# A minibinder for a Daphnia SleB domain protein

The target, a cell wall hydrolase SleB domain-containing protein from Daphnia (possibly a single domain of it): MPLNKLSDDYQILLKTIFAECRGEPVLGQKAVAWVIKNRADLNCSYWGGNTIAGVCLHPGQFECWNADRRHLIEEMIRKEPGVYAKIDAWLPTVYLGSDPSGGADYYINPEIEGYPPWTTGCYRLQKIGNHQFYRGK

The starting binder, 75 residues long: MSPDFERFLEVFEREFAEYLEEEYGVSRREARRLARELAERYVRPDYRRRGRIPSNWFTYFFLFVGQEFIEEVLE

In silico complex, binder last:
């Protein structure tokens, strides 16, 4: 079933992907959408439970949702409405396709964060755009 | 400290303490003390240096720093 564009889960997911990945290629944006689903499927409290909204909004998981930052999401959409609309066009069917991340539940931007020591304890998966994807062991 | 960070710590300490109770059988009182110790030793200093709460940061402290901390204090 496609995602319901009127649901809170969908709207939160769309804004999360836009705010986190608006400069990434579409395949990388889809990969982050799949990280969010993979976390929800694991249903761990530290990921935010078993809902897409719970995963996106859990404190410390996606910086764009911090109280001092969430006001900026609307401004970013106004600056790049074409990018926002493009994500909105494919997002409803993203989970009907395959997972381009290869089952990832975590990712980093190595150019900003380097490769922190904890990454040696994870399965290194695809790198797509600027994001290196991982799955915990 | 910012209200975002204090809320982050409140959630982090609560969830880590619950994890210690459930997975390691630690008493509620000791789990809260250990969760606070993890936060004071590793989370607060990183926030002071960084000045913000980056994406994926909760999981970083919970799973990666937290597991090393558990090995250190619980053996």
């Amino acid at each position: 079933m496609p995602l319901n564009k009127l649901s809170d889960d969908y709207q939160i997911l769309l804004k999360t992907i836009f705010a986190e990945c608006r400069g990434e290629p579409v395949l990388g944006q889809k990969a982050v959408a799949w990280v969010i689903k993979n976390r929800a499927d694991l249903n761990c409290s530290y990921w935010g439970g078993n809902t897409i909204a719970g995963v996106c909004l859990h404190p410390g998981q996606f910086e764009c949702w911090n109280a001092d930052r969430r006001h900026l999401i609307e401004e970013m959409i106004r600056k790049e409405p074409g990018v926002y609309a493009k994500i909105d066009a494919w997002l409803p069917t993203v989970y009907l396709g395959s997972d381009p991340s290869g089952g990832a539940d975590y990712y980093i931007n190595p150019e900003i964060e380097g490769y922190p020591p904890w990454t040696t304890g994870c399965y290194r998966l695809q790198k797509i755009g600027n994001h290196q994807f991982y799955r915990g062991k | 400290m910012s209200p975002d960070f204090e809320r982050f710590l409140e959630v982090f300490e609560r969830e880590f303490a619950e994890y210690l109770e459930e997975e390691y059988g630690v008493s509620r009182r000791e789990a809260r003390r250990l969760a606070r110790e993890l936060a004071e030793r590793y989370v607060r200093p990183d926030y002071r240096r960084r000045g913000r709460i980056p994406s994926n940061w909760f999981t970083y402290f919970f799973l990666f720093v937290g597991q090393e901390f558990i090995e250190e204090v619980l053996e």

The site centers on the target loop from H58 to D68, flanked by aromatic Y46, W47, Y106 and W118. The binder meets it with helix 1, helix 3 and the loop preceding helix 3. All structures and outcomes here are computed predictions, untested by experiment.

## The binder loop and its flanking helices

The first candidate is S55->N + T59->S. In the binder loop, S55 hydrogen-bonds to target E20 and the E63 backbone; in helix 3, T59 touches target W47, Q61 and Y106. The predicted effect on binding is favorable, and this becomes the running best. N55 keeps serine's partners, while S59 trades packing against target Y106 for a hydrogen bond. Binder N56, F58 and S59 gain bonds to target Q61. This network may explain the improvement, though neither mutation is tested alone.

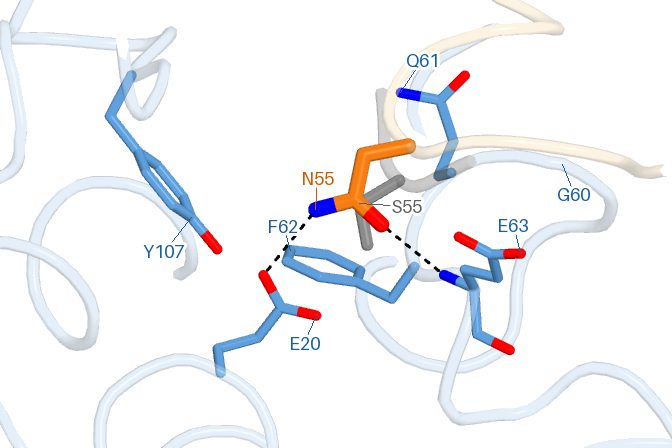
S55->N near target E20 and E63, with the old side chain gray, the new one orange and target residues blue. Only one of the repeated predictions is pictured each time, with dashes for its possible hydrogen bonds; a bond that most other predictions lack is treated as absent in the text.

E15->M + N55->R changes a helix 1 glutamate resting on target S45 and the asparagine bonded to target E20 and E63. Relative to the running best, the pair makes a far poorer predicted binder. No reliable pose emerges; arginine may be too long here despite its acidic neighbors.

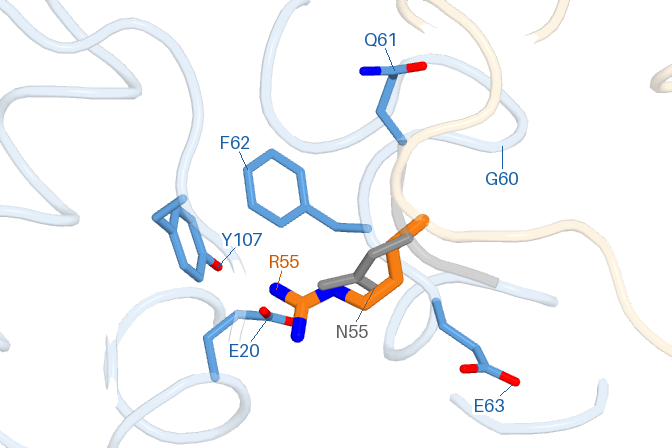
N55->R, laid onto the earlier design's pose, near target E20 and E63.

N56->V replaces a loop residue that hydrogen-bonds to target R39 and Q61 and lies against Y106. So edited, the binder is expected to bind much less strongly. Valine retains only the backbone bonds to target G60 and Q61, suggesting that the polar amide is important.

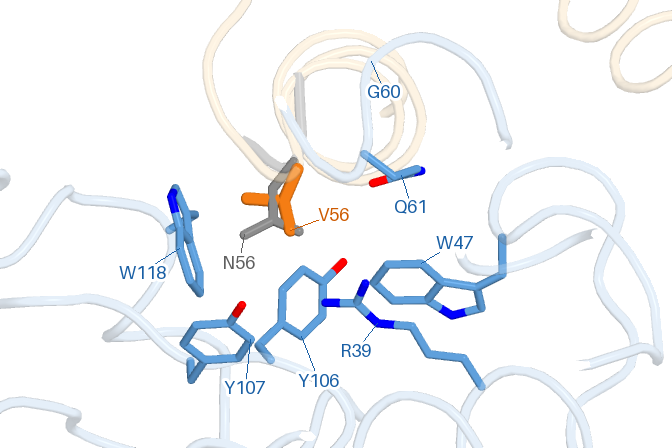
N56->V among target R39, Q61 and Y106.

E15->D + F64->Y alters the contact with target S45 and a helix 3 ring lying on target Y106 and W118. When both are applied, predicted binding weakens. D15 only grazes target H58, and Y64 keeps target W118 but loses Y106. Either the shorter acid or the added hydroxyl could be responsible.

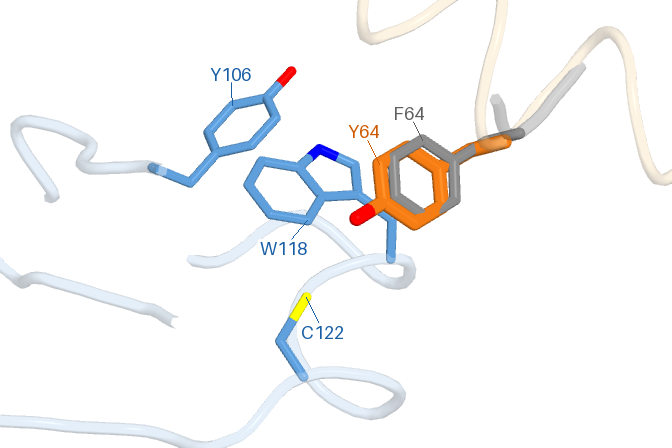
F64->Y beside target Y106, W118 and C122.

P54->V + Y60->L changes a loop proline that brushes target G60 and E63, and a helix 3 tyrosine against target W118. The computed effect is detrimental. V54 remains peripheral and L60 reaches both target Y106 and W118, but binder N56 loses its side-chain bond to target Q61. Removing proline may loosen the loop.

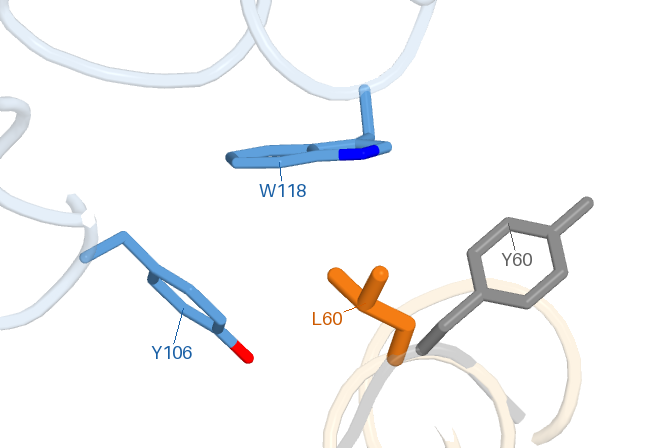
Y60->L beside target Y106 and W118.

F58->Y adds a hydroxyl to the helix 3 ring nestled against target Y46 and H58 through Q61. Compared with the running best, this makes a poorer binder in the prediction. Y58 loses target P59, and hydrogen bonds from binder positions 56 and 58 to target Q61 are lost. Accommodating the hydroxyl probably shifts the ring and nearby backbone.

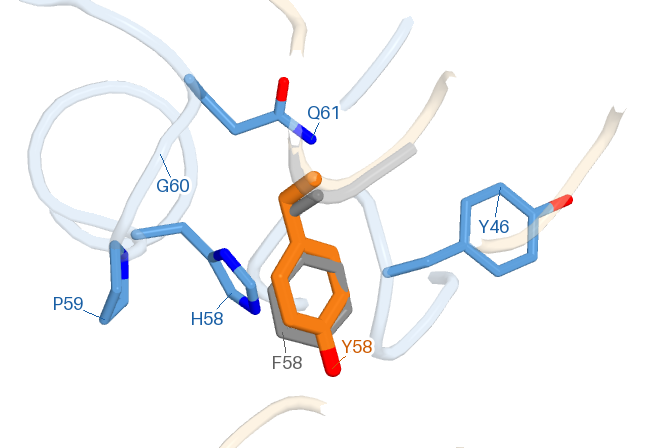
F58->Y among target Y46, H58, P59 and Q61.

## The loop entrance and the face toward target Y46

R50->L + I53->V changes a helix 2 residue with no lasting target contact and a loop residue whose backbone bonds to target N66. With these mutations the binder is predicted to bind more strongly, and both are carried forward. L50 still makes no stable contact, V53 keeps the bond, and binder F58 loses packing on target P59 and G60. These contacts do not explain the gain.

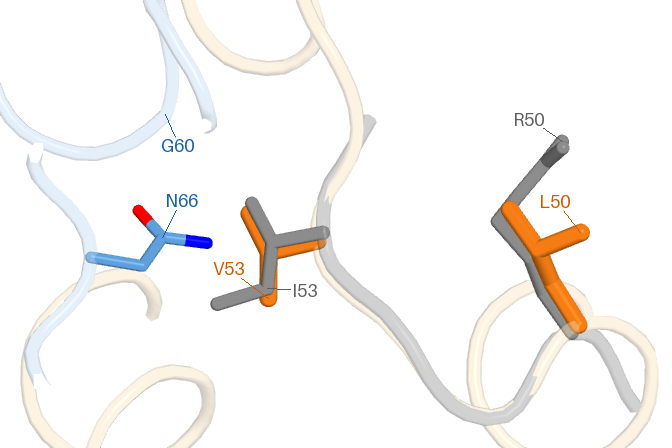
R50->L + I53->V with target G60 and N66.

R52->L + L63->F replaces a loop arginine salt-bridged to target E63 and a helix 3 leucine against target Y46. With the pair applied, binding is expected to weaken sharply. The binder cannot be placed with confidence, so the missing charge and the bulkier ring both remain possible causes.

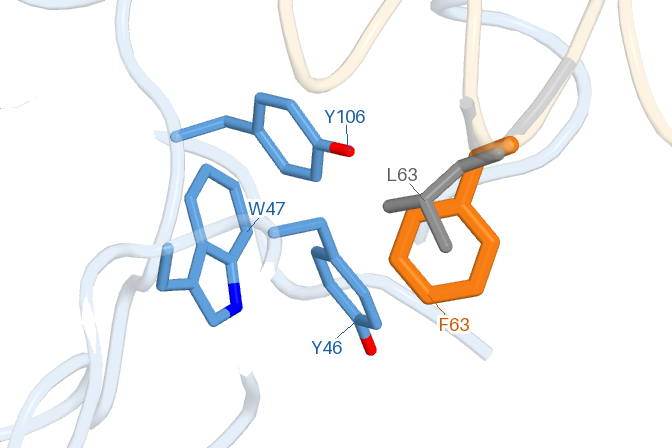
L63->F near target Y46, W47 and Y106.

F58->I + F62->W changes two binder rings that meet target Y46, with F58 also gripping target H58, G60 and Q61. The modelled effect is strongly detrimental. I58 sits against target Y46, W47 and Y106, W62 merely skims Y106, and binder N56 and S59 lose hydrogen bonds. Helix 3 appears to slip away from the target loop.

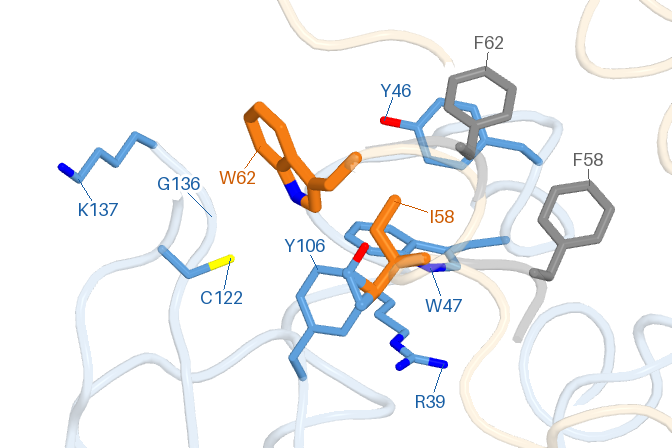
F58->I + F62->W near target Y46, W47 and Y106, with the old binder laid onto the new pose.

F58->W + S59->F changes the same loop-gripping ring and the serine touching target W47, Q61 and Y106. Against the running best, this candidate is a far poorer predicted binder. Its placement is uncertain. Both side chains grow and the serine hydroxyl disappears, so crowding and lost hydrogen bonding are plausible causes.

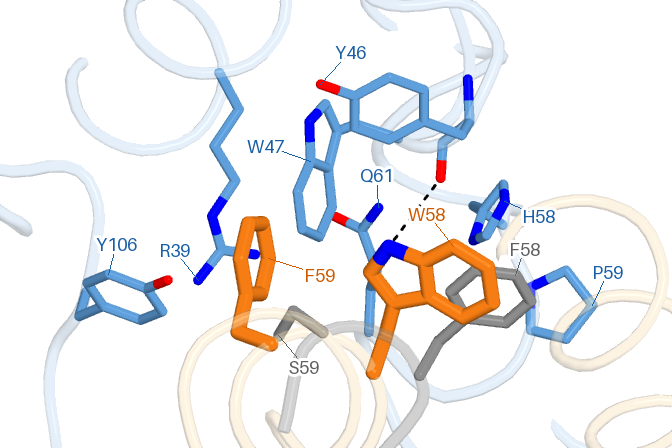
F58->W + S59->F among target Y46, W47, Q61 and Y106.

V53->G removes the side chain from the residue whose backbone bonds to target N66. The edited binder is computed to bind far less strongly. G53 loses that bond and only brushes target E63, while binder N56 and F58 lose bonds to target Q61 and G60, respectively. Glycine's flexibility probably unsettles the loop.

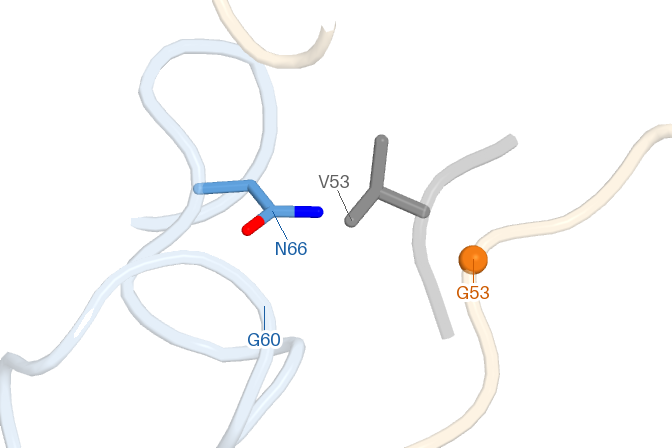
V53->G near target G60 and N66.

L63->H replaces the leucine lying against target Y46. When it is applied, predicted binding strengthens, and the candidate becomes the running best. H63 still meets Y46, binder S59 shifts its packing from target W47 to Y46, and binder F58 regains target P59. A compact polar ring may seat helix 3 better beside the tyrosine.

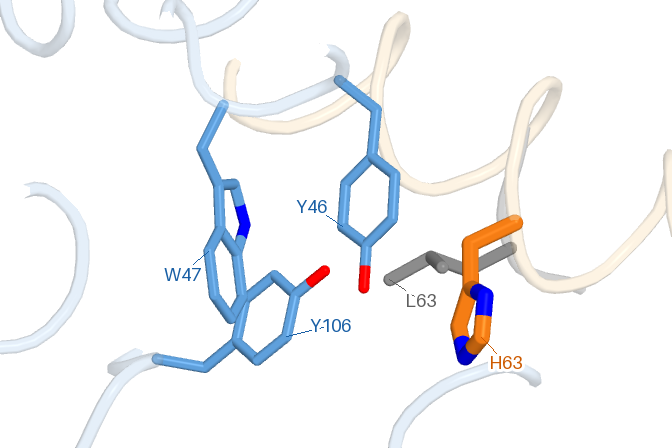
L63->H beside target Y46, W47 and Y106.

## Along the target's central loop

D4->T + P54->Y changes a helix 1 aspartate that touches target N66 and bonds to the A67 and D68 backbone, along with the proline near target G60 and E63. The predicted effect is highly unfavorable. T4 bonds to target D68 but loses A67, Y54 adds no contact, and binder N56 loses a bond to target Q61. Any relief of charge repulsion with target D68 is apparently outweighed.

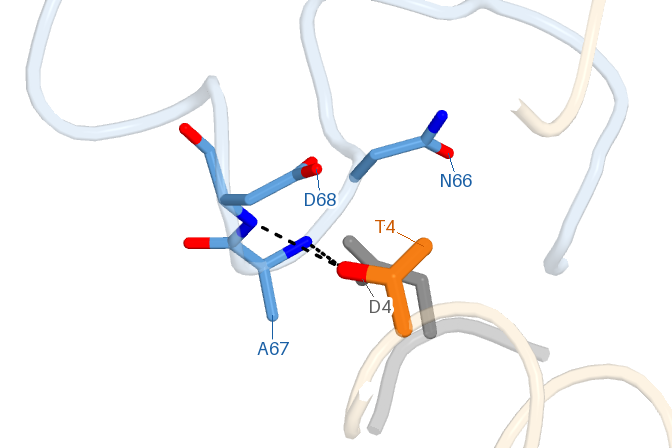
D4->T beside target N66, A67 and D68.

P54->Y + W57->H changes that proline and the helix 3 tryptophan whose backbone bonds to target G60. Relative to the running best, the modelled binder is much poorer. H57 keeps the bond and adds packing on G60, while Y54 stays marginal and binder N56 loses its backbone bond to target G60. Every candidate lacking P54 fares worse, hinting at a shaping role, although none isolates it.

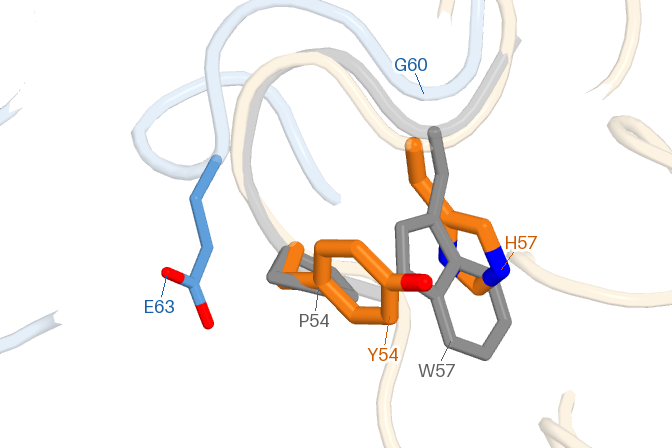
P54->Y + W57->H near target G60 and E63.

D4->P + V53->R replaces the aspartate against target N66 through D68 and the valine bonded to target N66. Thus mutated, the binder is expected to bind much more weakly. R53 keeps its backbone bond and gains a salt bridge to target D68, but P4 only rests against D68. Losing aspartate's hydrogen bonds may cost more than the bridge returns.

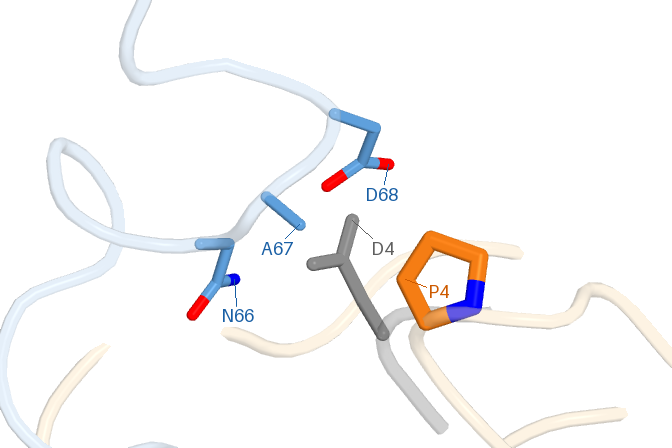
D4->P beside target N66, A67 and D68.

E15->G + F58->R changes a glutamate now just grazing target S45 and H58, and the ring against target Y46, H58, P59 and Q61. With both applied, computed binding weakens greatly. No dependable pose results. Glycine may destabilize helix 1, and charged arginine probably suits the ring's site poorly.

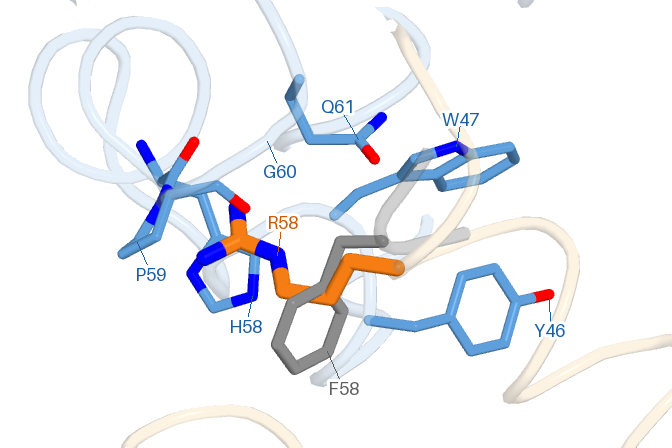
F58->R, laid onto the earlier design's pose, among target Y46, H58, P59 and Q61.

## The whole interface

The best design carries R50->L + I53->V + S55->N + T59->S + L63->H and is predicted to bind far better than the start.

Its sequence: MSPDFERFLEVFEREFAEYLEEEYGVSRREARRLARELAERYVRPDYRRLGRVPNNWFSYFFHFVGQEFIEEVLE

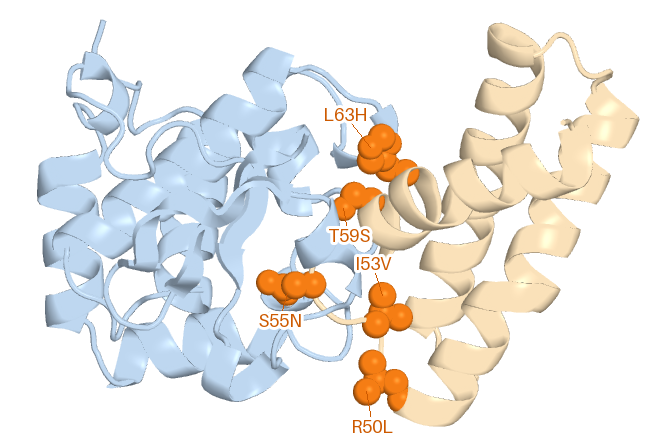
The final complex, with the target pale blue, the binder pale orange and side chains that differ from the start as orange spheres.

The predictions favor a binder whose positions 56 to 58 pair their backbone with target G60 and Q61. Single mutations give the clearest preferences: asparagine at 56 for target R39 and Q61, phenylalanine over tyrosine at 58, valine over glycine at 53, and histidine over leucine at 63 beside target Y46.

Paired mutations give more tentative support to binder N55 facing target E20, a small hydroxyl side chain at 59, R52 opposite target E63, D4 against the backbone of target A67 and D68, and proline at 54. Aromatic rings at binder positions 60, 62 and 64 cover target Y46, Y106 and W118.

The predictions disfavor a more flexible loop, extra bulk at 58 and 59, charge at 58, and changes that disturb the hydrogen bonds around target Q61, even when they add contacts elsewhere.